Interviewer: The target is an archaeal HMA domain-containing protein.

Target sequence: MPPERVVFAIRGLECASCAIDVGRALERIPGILEVNINYVIDKGYVEFDPARISWEVVSKALADRGYAAVRTR

Starting antibody Fv, with heavy (HC) and light (LC) chains each numbered sequentially: VH: QVQLVQSGAEVKKPGSSVKVSCKASGDISSDYAISWVRQAPGQGLEWMGGIKPRSGITNYAPKFQDTVTITADKSTNTVYMEMRSLRSEDTAVYYCASRPPFSPDGDYKQPWGQGTLVTVSS VL: QSALTQPASVSGSPGQSITISCTGTSSDGGNLEFVSWYQQHPGKAPKLMIFDVSERPSGVSNRFSGSKSGNTASLTISGLQVEDEADYYCSSHATNGVNRVFGGGTKLTVL

Predicted complex (target, then binder):
């Protein structure tokens, strides 16, 4: 059960405060260990406990907020 | 698949300004980002700043914060970089480069313009 | 002067593999999760070869690969060819998250 890190591209970030809000929302999800959202390059990564959460759950949380995200690594 | 075509070479005097254009073949009002990178003769690449044309958000390297203004005209699909208070060490090739809108089926190429030589001499 | 340190030059013979390193400082090049590599031939604009550490855009030969370990990213070119002779730059973002930085560049000579 080592942590899993996913690097992703994210669509829909139009402001710095939007990226901060998204990052904070993800950090609240149980099993999330680290979040980094960079609105300048429209990319981020998330590190999580794969026994508690999956990329699909994170991706859906982003989609529910209007941000399409695709895993790139 | 977007192409970037830049304005032509310029010769400027110290203390003057230059405004370089970068015209995209595609609609830049989407989630595009356009960056400006310069390269002095025989030197490496130096990131100056960038813009997201849809929102108008700009970011600048601290070195350029006070002398560079990046703008976009969405109606002409053109991004501009204006540098003020030119000095001889600003002699360089200035490139624009794009990050196209993310697409799951898309290709992550980053097209670059052909470069614009700006020569600053007295 | 750059927050990303590259060797000034590397050389190899046709058919060999070579590796170019890119080491970040904790203050400016700290998180290399988004490192990119660019190839530049004389008189030409740079071309993206690798993004997100290890990903290749379409049309880039699989002879080019990227990796990282700790605070060092690496570009490896296998099966070295004469046309690979160029300058190579790594790029990432400073630890404050907004500034993009380039390494100082590495001149690759194919002998």
């Amino acid at each position: 059960m080592p942590p899993e890190r996913v690097v992703f591209a994210i669509r829909g970030l139009e402001c710095a405060s939007c990226a901060i809000d998204v990052g904070r929302a993800l950090e609240r999800i149980p099993g999330i260990l680290e979040v980094n959202i960079n609105y300048v390059i429209d990319k981020g990564y998330v590190e999580f406990d794969p026994a508690r959460i999956s990329w699909e759950v994170v991706s859906k949380a982003l989609a529910d907020r209007g941000y399409a995200a695709v895993r790139t690594r | 698949q977007v192409q970037l075509v830049q304005s032509g070479a310029e010769v400027k005097k110290p203390g003057s300004s230059v405004k370089v254009s970068c015209k995209a073949s595609g609609d830049i009002s989407s989630d595009y980002a356009i960056s400006w990178v310069r390269q002095a003769p025989g030197q490496g690449l130096e990131w100056m700043g960038g813009i997201k044309p849809r929102s108008g958000i700009t970011n600048y390297a601290p070195k350029f914060q006070d002398t560079v203004t990046i703008t976009a005209d969405k109606s002409t699909n053109t991004v501009y970089m204006e540098m003020r208070s030119l000095r001889s060490e600003d002699t360089a090739v200035y490139y624009c480069a794009s990050r196209p809108p993310f697409s799951p089926d898309g290709d992550y190429k980053q097209p670059w313009g052909q470069g614009t030589l700006v020569t600053v001499s007295s | 002067q750059s927050a990303l340190t590259q060797p000034a030059s590397v050389s190899g013979s046709p058919g060999q593999s070579i590796t170019i390193s890119c080491t970040g400082t904790s203050s400016d090049g700290g998180n290399l999760e988004f490192v990119s590599w660019y190839q530049q031939h004389p008189g030409k604009a740079p071309k993206l070869m690798i993004f997100d550490v290890s990903e290749r855009p379409s049309g880039v030969s699989n002879r080019f690969s990227g990796s990282k370990s700790g605070n060092t990213a690496s570009l490896t070119i296998s099966g070295l060819q004469v046309e690979d002779e160029a300058d190579y730059y790594c790029s990432s973002h400073a630890t404050n998250g907004v500034n993009r930085v380039f390494g100082g560049g590495t001149k690759l000579t194919v002998l």

Designer: Every structure and binding effect discussed here is predicted, and none is measured.

Interviewer: The first edit is HC S103F, at a CDR-H3 serine with no lasting target contact. What happens?

Designer: The variant ties with the starting design in silico. Phenylalanine finds no steady partner either, so its ring probably adds nothing to the interface. HC Ser55 gains a hydrogen bond to target Glu14, but the start remains the best design so far.

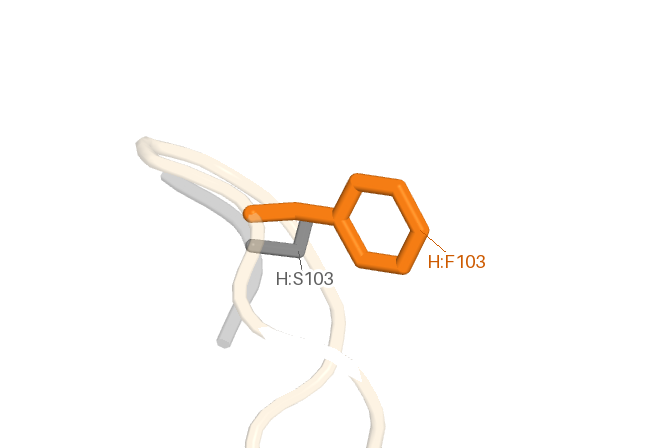
HC S103F, with the old side chain gray and the new one orange; target residues, blue in close-ups, are too distant to appear here. Each close-up shows one of several predicted models, with close polar atoms joined by dashes; the text follows the consensus of the predictions, so the two can differ.

Interviewer: Next door, HC Phe102 rests against target Ala9 and Val70. What about F102Y?

Designer: It is level by the score and is not kept. Tyrosine preserves both contacts and reaches target Thr72, which loses its hydrogen bond to LC Asp52. Either aromatic ring seems to suit this nonpolar patch.

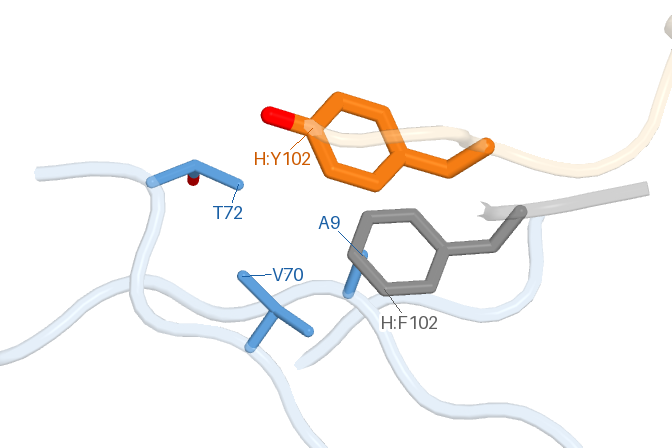
HC F102Y with target Ala9, Val70 and Thr72.

Interviewer: LC R100E reverses a charge in CDR-L3, where the arginine only grazes target Ile41. Does that matter?

Designer: Expected binding is about the same, so arginine stays. Glutamate makes no stable target contact. Contacts shift elsewhere, including loss of the salt bridge between HC Arg99 and target Asp42, but the edited position itself looks peripheral.

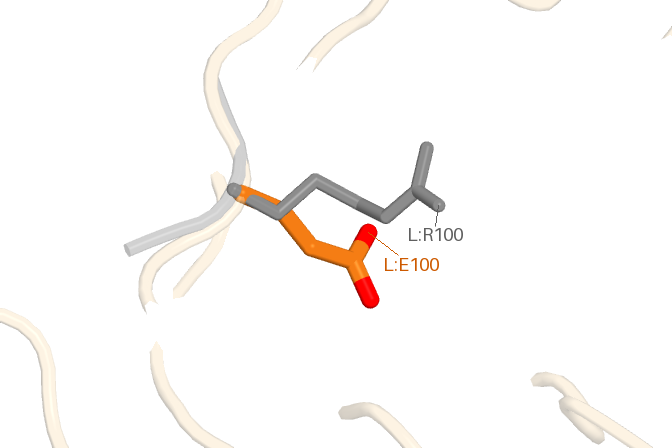
LC R100E, with the old binder laid onto the new pose and no target residue near enough to draw.

Interviewer: In CDR-H1, HC Asp31 lies against target Arg11. How does D31E fare?

Designer: It underperforms in silico and is dropped. The variant cannot be placed reliably on the target. Glutamate keeps the charge and adds a methylene, which might fit poorly in this particular design, but there are no contacts to confirm that.

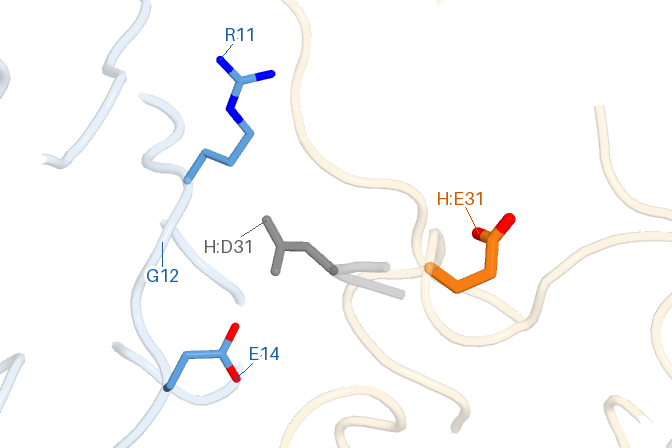
HC D31E laid onto the earlier design's pose, with target Arg11, Gly12 and Glu14.

Interviewer: HC Arg54, in CDR-H2, forms a salt bridge with target Glu14. What does R54N do?

Designer: It matches the best design so far by the score, without replacing it. Asparagine has no steady contact, while HC Arg99 gains a hydrogen bond to the backbone of target Val40. The salt bridge may be worth little, or changes elsewhere may offset its loss.

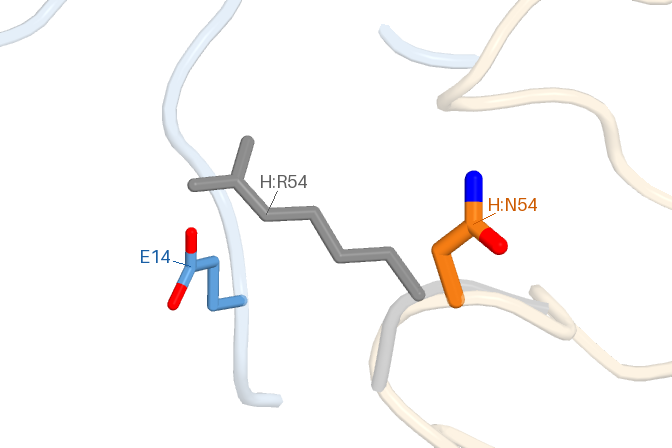
HC R54N with target Glu14.

Interviewer: In the same loop, HC Lys52 hydrogen-bonds to the backbone of target Leu13 and Tyr39 and pairs with target Asp42. And K52I?

Designer: That variant is expected to be a weaker binder, so lysine stays. Its binding position is uncertain. Isoleucine's side chain can neither donate hydrogen bonds nor balance an acid, so it probably leaves this polar site unsatisfied.

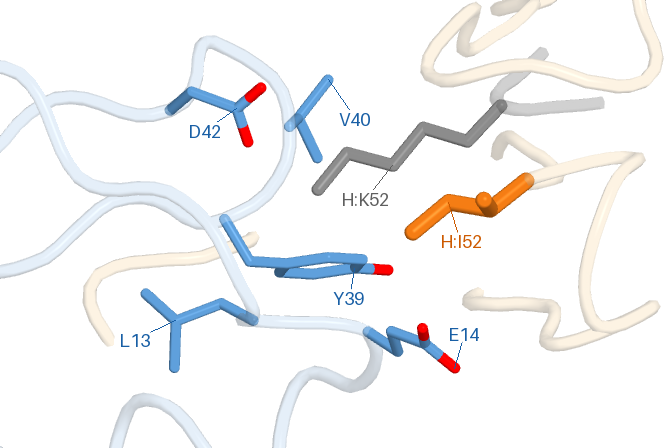
HC K52I with target Leu13, Glu14, Tyr39, Val40 and Asp42.

Interviewer: LC Glu33, in CDR-L1, makes salt bridges with target Arg5 and Arg73 and leans on target Tyr45. What comes of E33A?

Designer: It is inferior by the score and is set aside. No dependable model of the complex emerges. Alanine is short and neutral, so the likely cost is losing both the charge pairing and the packing.

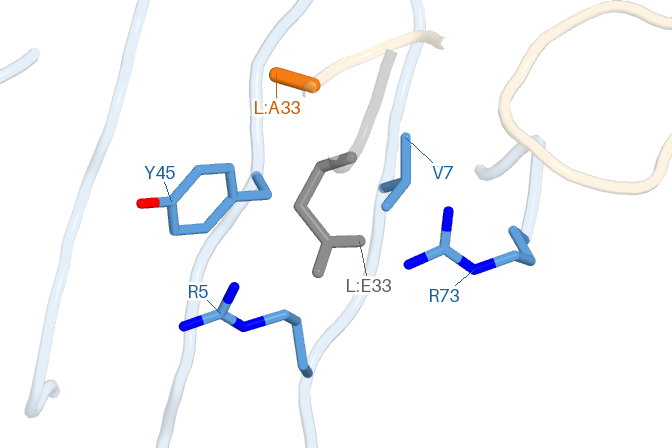
LC E33A laid onto the earlier design's pose, with target Arg5, Val7, Tyr45 and Arg73.

Interviewer: Back in CDR-H3, HC Pro104 touches target Val70. What happens with P104H?

Designer: The two designs are comparable in silico, and proline stays. The variant's placement is too uncertain to say what histidine touches, so contacts cannot explain the tie.

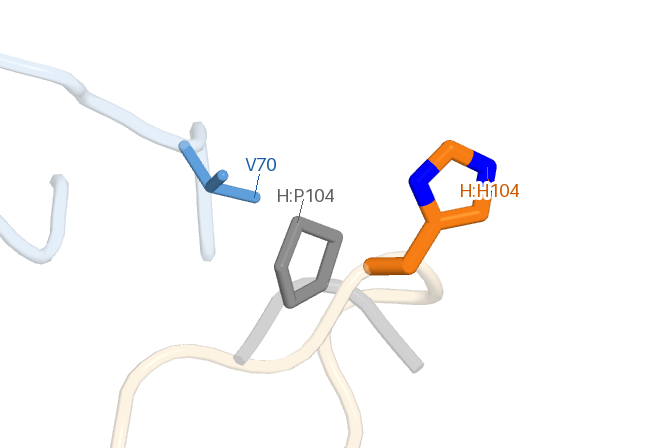
HC P104H with target Val70.

Interviewer: And HC P104L, at that same contact with target Val70?

Designer: It is also even by the score and is not adopted. Leucine only brushes Val70, and HC Phe102 trades that residue for target Lys43. With both replacements tolerated, proline's rigid ring seems unnecessary here.

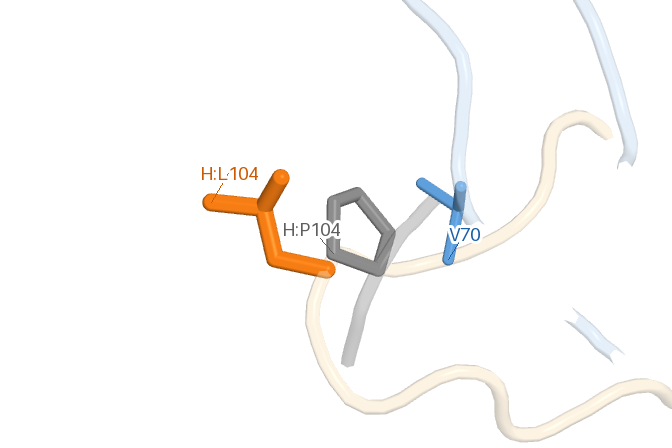
HC P104L with target Val70.

Interviewer: LC Glu55, in CDR-L2, makes glancing contact with target Thr72 and Arg73. What does E55D change?

Designer: Predicted binding hardly moves, so glutamate remains. The shorter aspartate just skims Arg73. There is probably little interaction at this edge of the interface for side-chain length to affect.

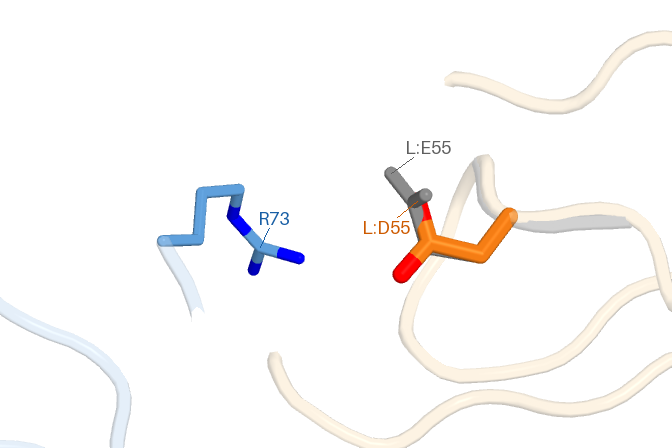
LC E55D with target Arg73, the old binder laid onto the new pose.

Interviewer: Nearby, LC Asp52 sits against target Val7 and Lys43, forms a salt bridge with that lysine, and hydrogen-bonds to target Thr72 and the Arg73 backbone. How does D52S do?

Designer: It underperforms the best design so far in silico and is discarded. Its bound arrangement is unresolved, but a neutral serine cannot form the salt bridge, which is a plausible cause.

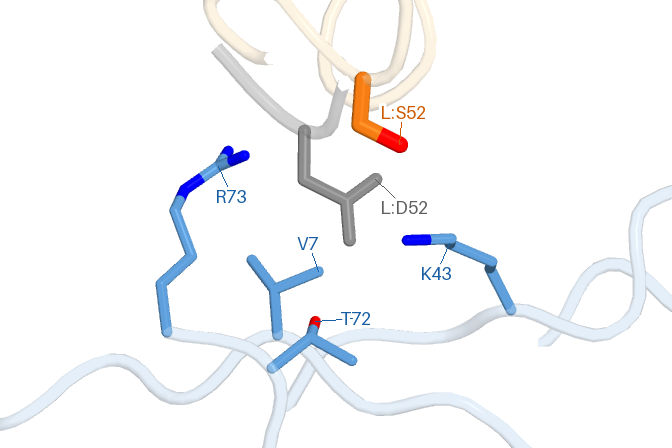
LC D52S with target Val7, Lys43, Thr72 and Arg73.

Interviewer: HC F102K returns to the ring lying on target Ala9 and Val70. What is the result?

Designer: The variant is expected to be a weaker binder, and phenylalanine stays. No trustworthy placement is found. Since tyrosine is tolerated, the trouble is probably exchanging a broad ring for a flexible, charged chain on a nonpolar patch near target Lys43.

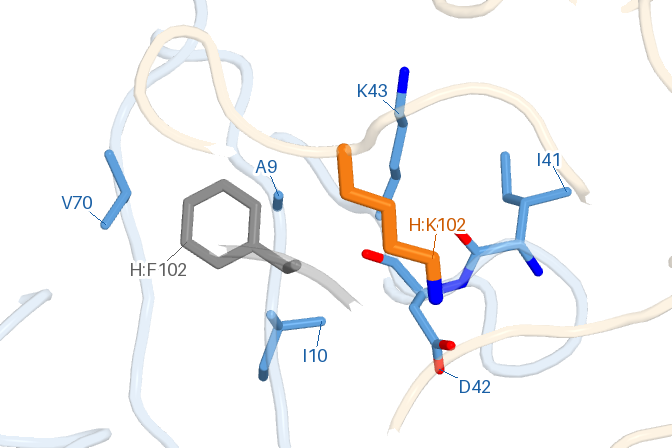
HC F102K laid onto the earlier design's pose, with target Ala9, Ile10, Ile41, Asp42, Lys43 and Val70.

Interviewer: What about LC E55K, reversing the charge that lightly touches target Thr72 and Arg73?

Designer: It is roughly equal by the score and is not carried forward. The modelled complex is too doubtful to supply contacts. Still, ties for both aspartate and lysine suggest that charge matters little at this position.

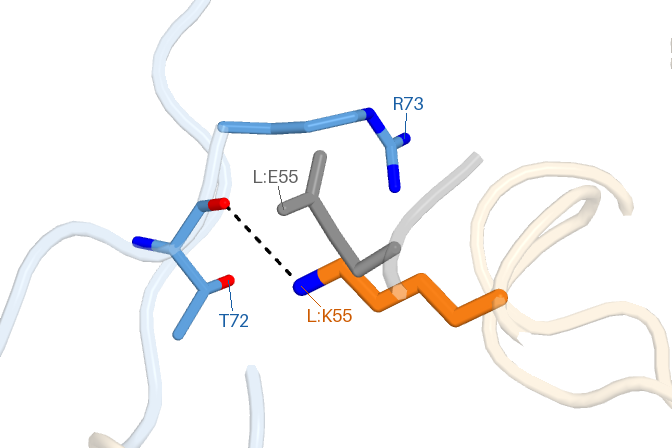
LC E55K with target Thr72 and Arg73.

Interviewer: HC Ile57, in CDR-H2, presses against target Glu14 and Tyr39. What does I57S do?

Designer: It outperforms the start by a wide margin in silico and becomes the best design so far. Serine hydrogen-bonds to the Glu14 backbone and to Tyr39. HC Lys52 and HC Asn59 now pack against that tyrosine, and LC His93 against target Asn38, although LC Asp52 loses its hydrogen bonds to target Thr72 and Arg73. The likely explanation is that a small hydroxyl side chain satisfies polar groups that isoleucine merely covers, while letting its neighbours settle closer.

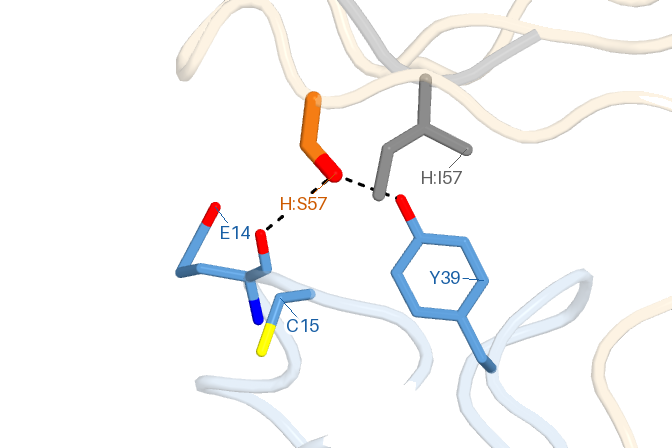
HC I57S with target Glu14, Cys15 and Tyr39.

Interviewer: With HC Ser57 in place, HC S103D changes the CDR-H3 serine that has no regular target partner. Any effect?

Designer: The variant is on a par with the best design so far in silico, so the edit is left out. Aspartate stays unengaged, like phenylalanine before it, suggesting that this side chain lies outside the binding surface.

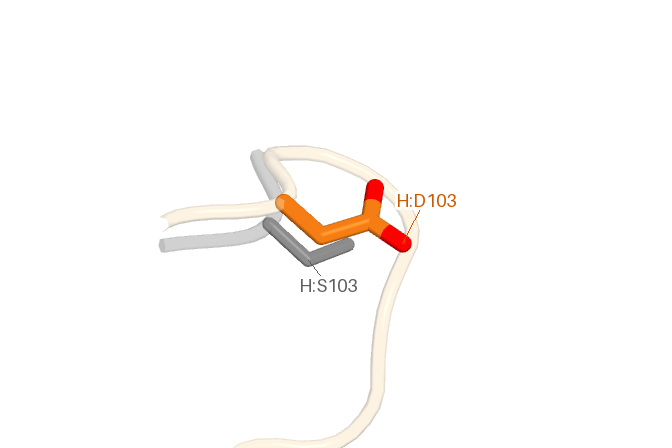
HC S103D, with no target residue near enough to draw.

Interviewer: LC His93, in CDR-L3, now contacts target Asn38, Val40 and Ile41. How does H93F compare?

Designer: It is superior by the score and joins HC I57S in the best design so far. Phenylalanine touches the same residues, so new partners do not explain the gain. A slightly larger, less polar ring probably suits the hydrophobic valine and isoleucine better.

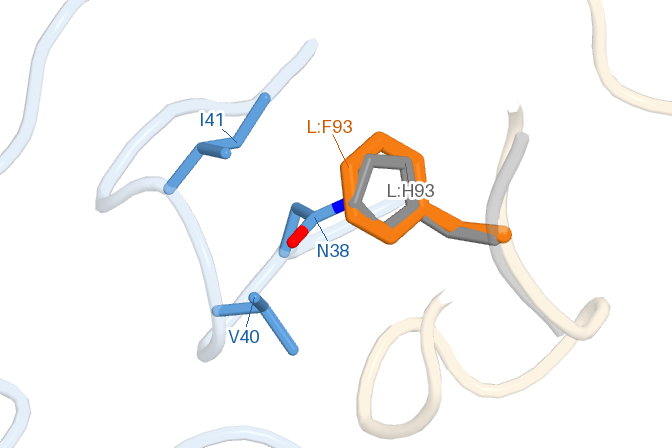
LC H93F with target Asn38, Val40 and Ile41.

Interviewer: In this design, LC Asp52 lies against target Lys43 and forms a salt bridge with it. What about D52T?

Designer: It is expected to be a much weaker binder, so aspartate stays. Threonine touches target Val7 and Lys43 and makes a backbone hydrogen bond to target Arg73, but the salt bridge is gone. HC Ser57 also loses its bond to the target's Glu14 backbone. Taken with the serine variant, this suggests that the position needs its negative charge, and that extra packing is no substitute.

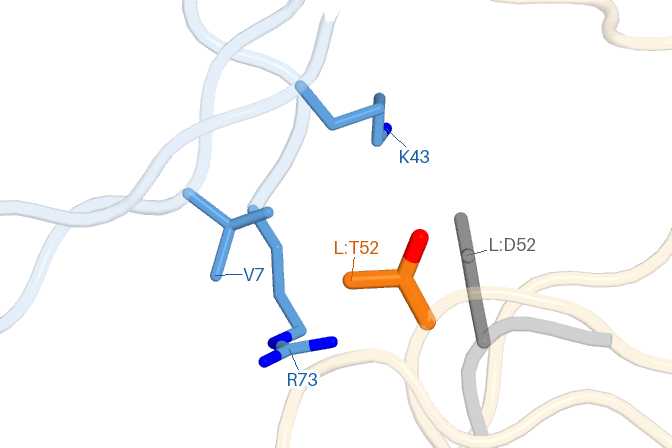
LC D52T with target Val7, Lys43 and Arg73.

Interviewer: HC D31E comes up again, now that HC Asp31 forms a salt bridge with target Arg11. How does it fare here?

Designer: It draws level with the best design so far in silico and is not kept. Glutamate preserves the salt bridge. The same edit is unfavorable in the starting design, so tolerance for the extra length seems to depend on the surrounding interface.

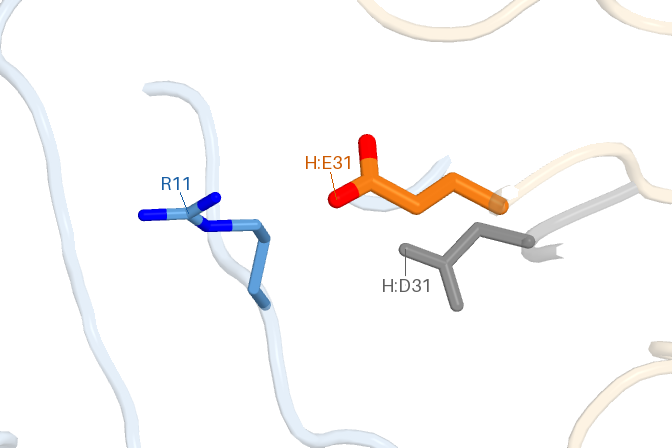
HC D31E with target Arg11.

Interviewer: Which design is best overall?

Designer: The one carrying HC I57S and LC H93F. It is expected to be a far stronger binder than the start, though confidence in its predicted interface is only moderate.

Final sequence: VH: QVQLVQSGAEVKKPGSSVKVSCKASGDISSDYAISWVRQAPGQGLEWMGGIKPRSGSTNYAPKFQDTVTITADKSTNTVYMEMRSLRSEDTAVYYCASRPPFSPDGDYKQPWGQGTLVTVSS VL: QSALTQPASVSGSPGQSITISCTGTSSDGGNLEFVSWYQQHPGKAPKLMIFDVSERPSGVSNRFSGSKSGNTASLTISGLQVEDEADYYCSSFATNGVNRVFGGGTKLTVL

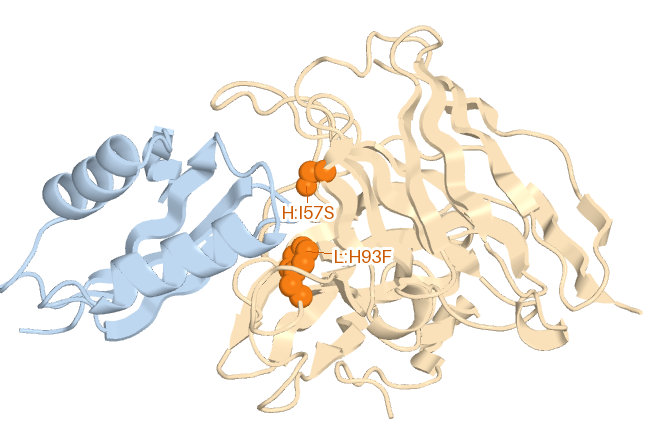
The whole final complex, with the target pale blue, the binder pale orange, and the side chains changed by HC I57S and LC H93F as orange spheres.

Interviewer: What does this target want from a binder?

Designer: Around target Leu13, Glu14 and Tyr39, the predictions favor hydrogen-bonding side chains: a small serine at HC 57, and a lysine at HC 52 that also pairs with target Asp42. On the nonpolar patches they favor aromatic rings, with phenylalanine at LC 93 against target Val40 and Ile41, and phenylalanine or tyrosine at HC 102 against target Ala9. They also favor acids opposite the target's basic residues, with LC Glu33 facing Arg5 and Arg73, and LC Asp52 facing Lys43.

HC Asp31 pairs with target Arg11, and aspartate is the safer acid there. LC Phe34 covers the target around Val7, Ile41 and Tyr45, and HC Arg99 pairs with target Asp42, though no variant tests either position.

The predictions argue against neutralizing LC Glu33 or LC Asp52, placing isoleucine at HC 52 or HC 57, or putting lysine at HC 102. The edits tried at HC 54, 103 and 104 and at LC 55 and 100 make little difference to computed binding.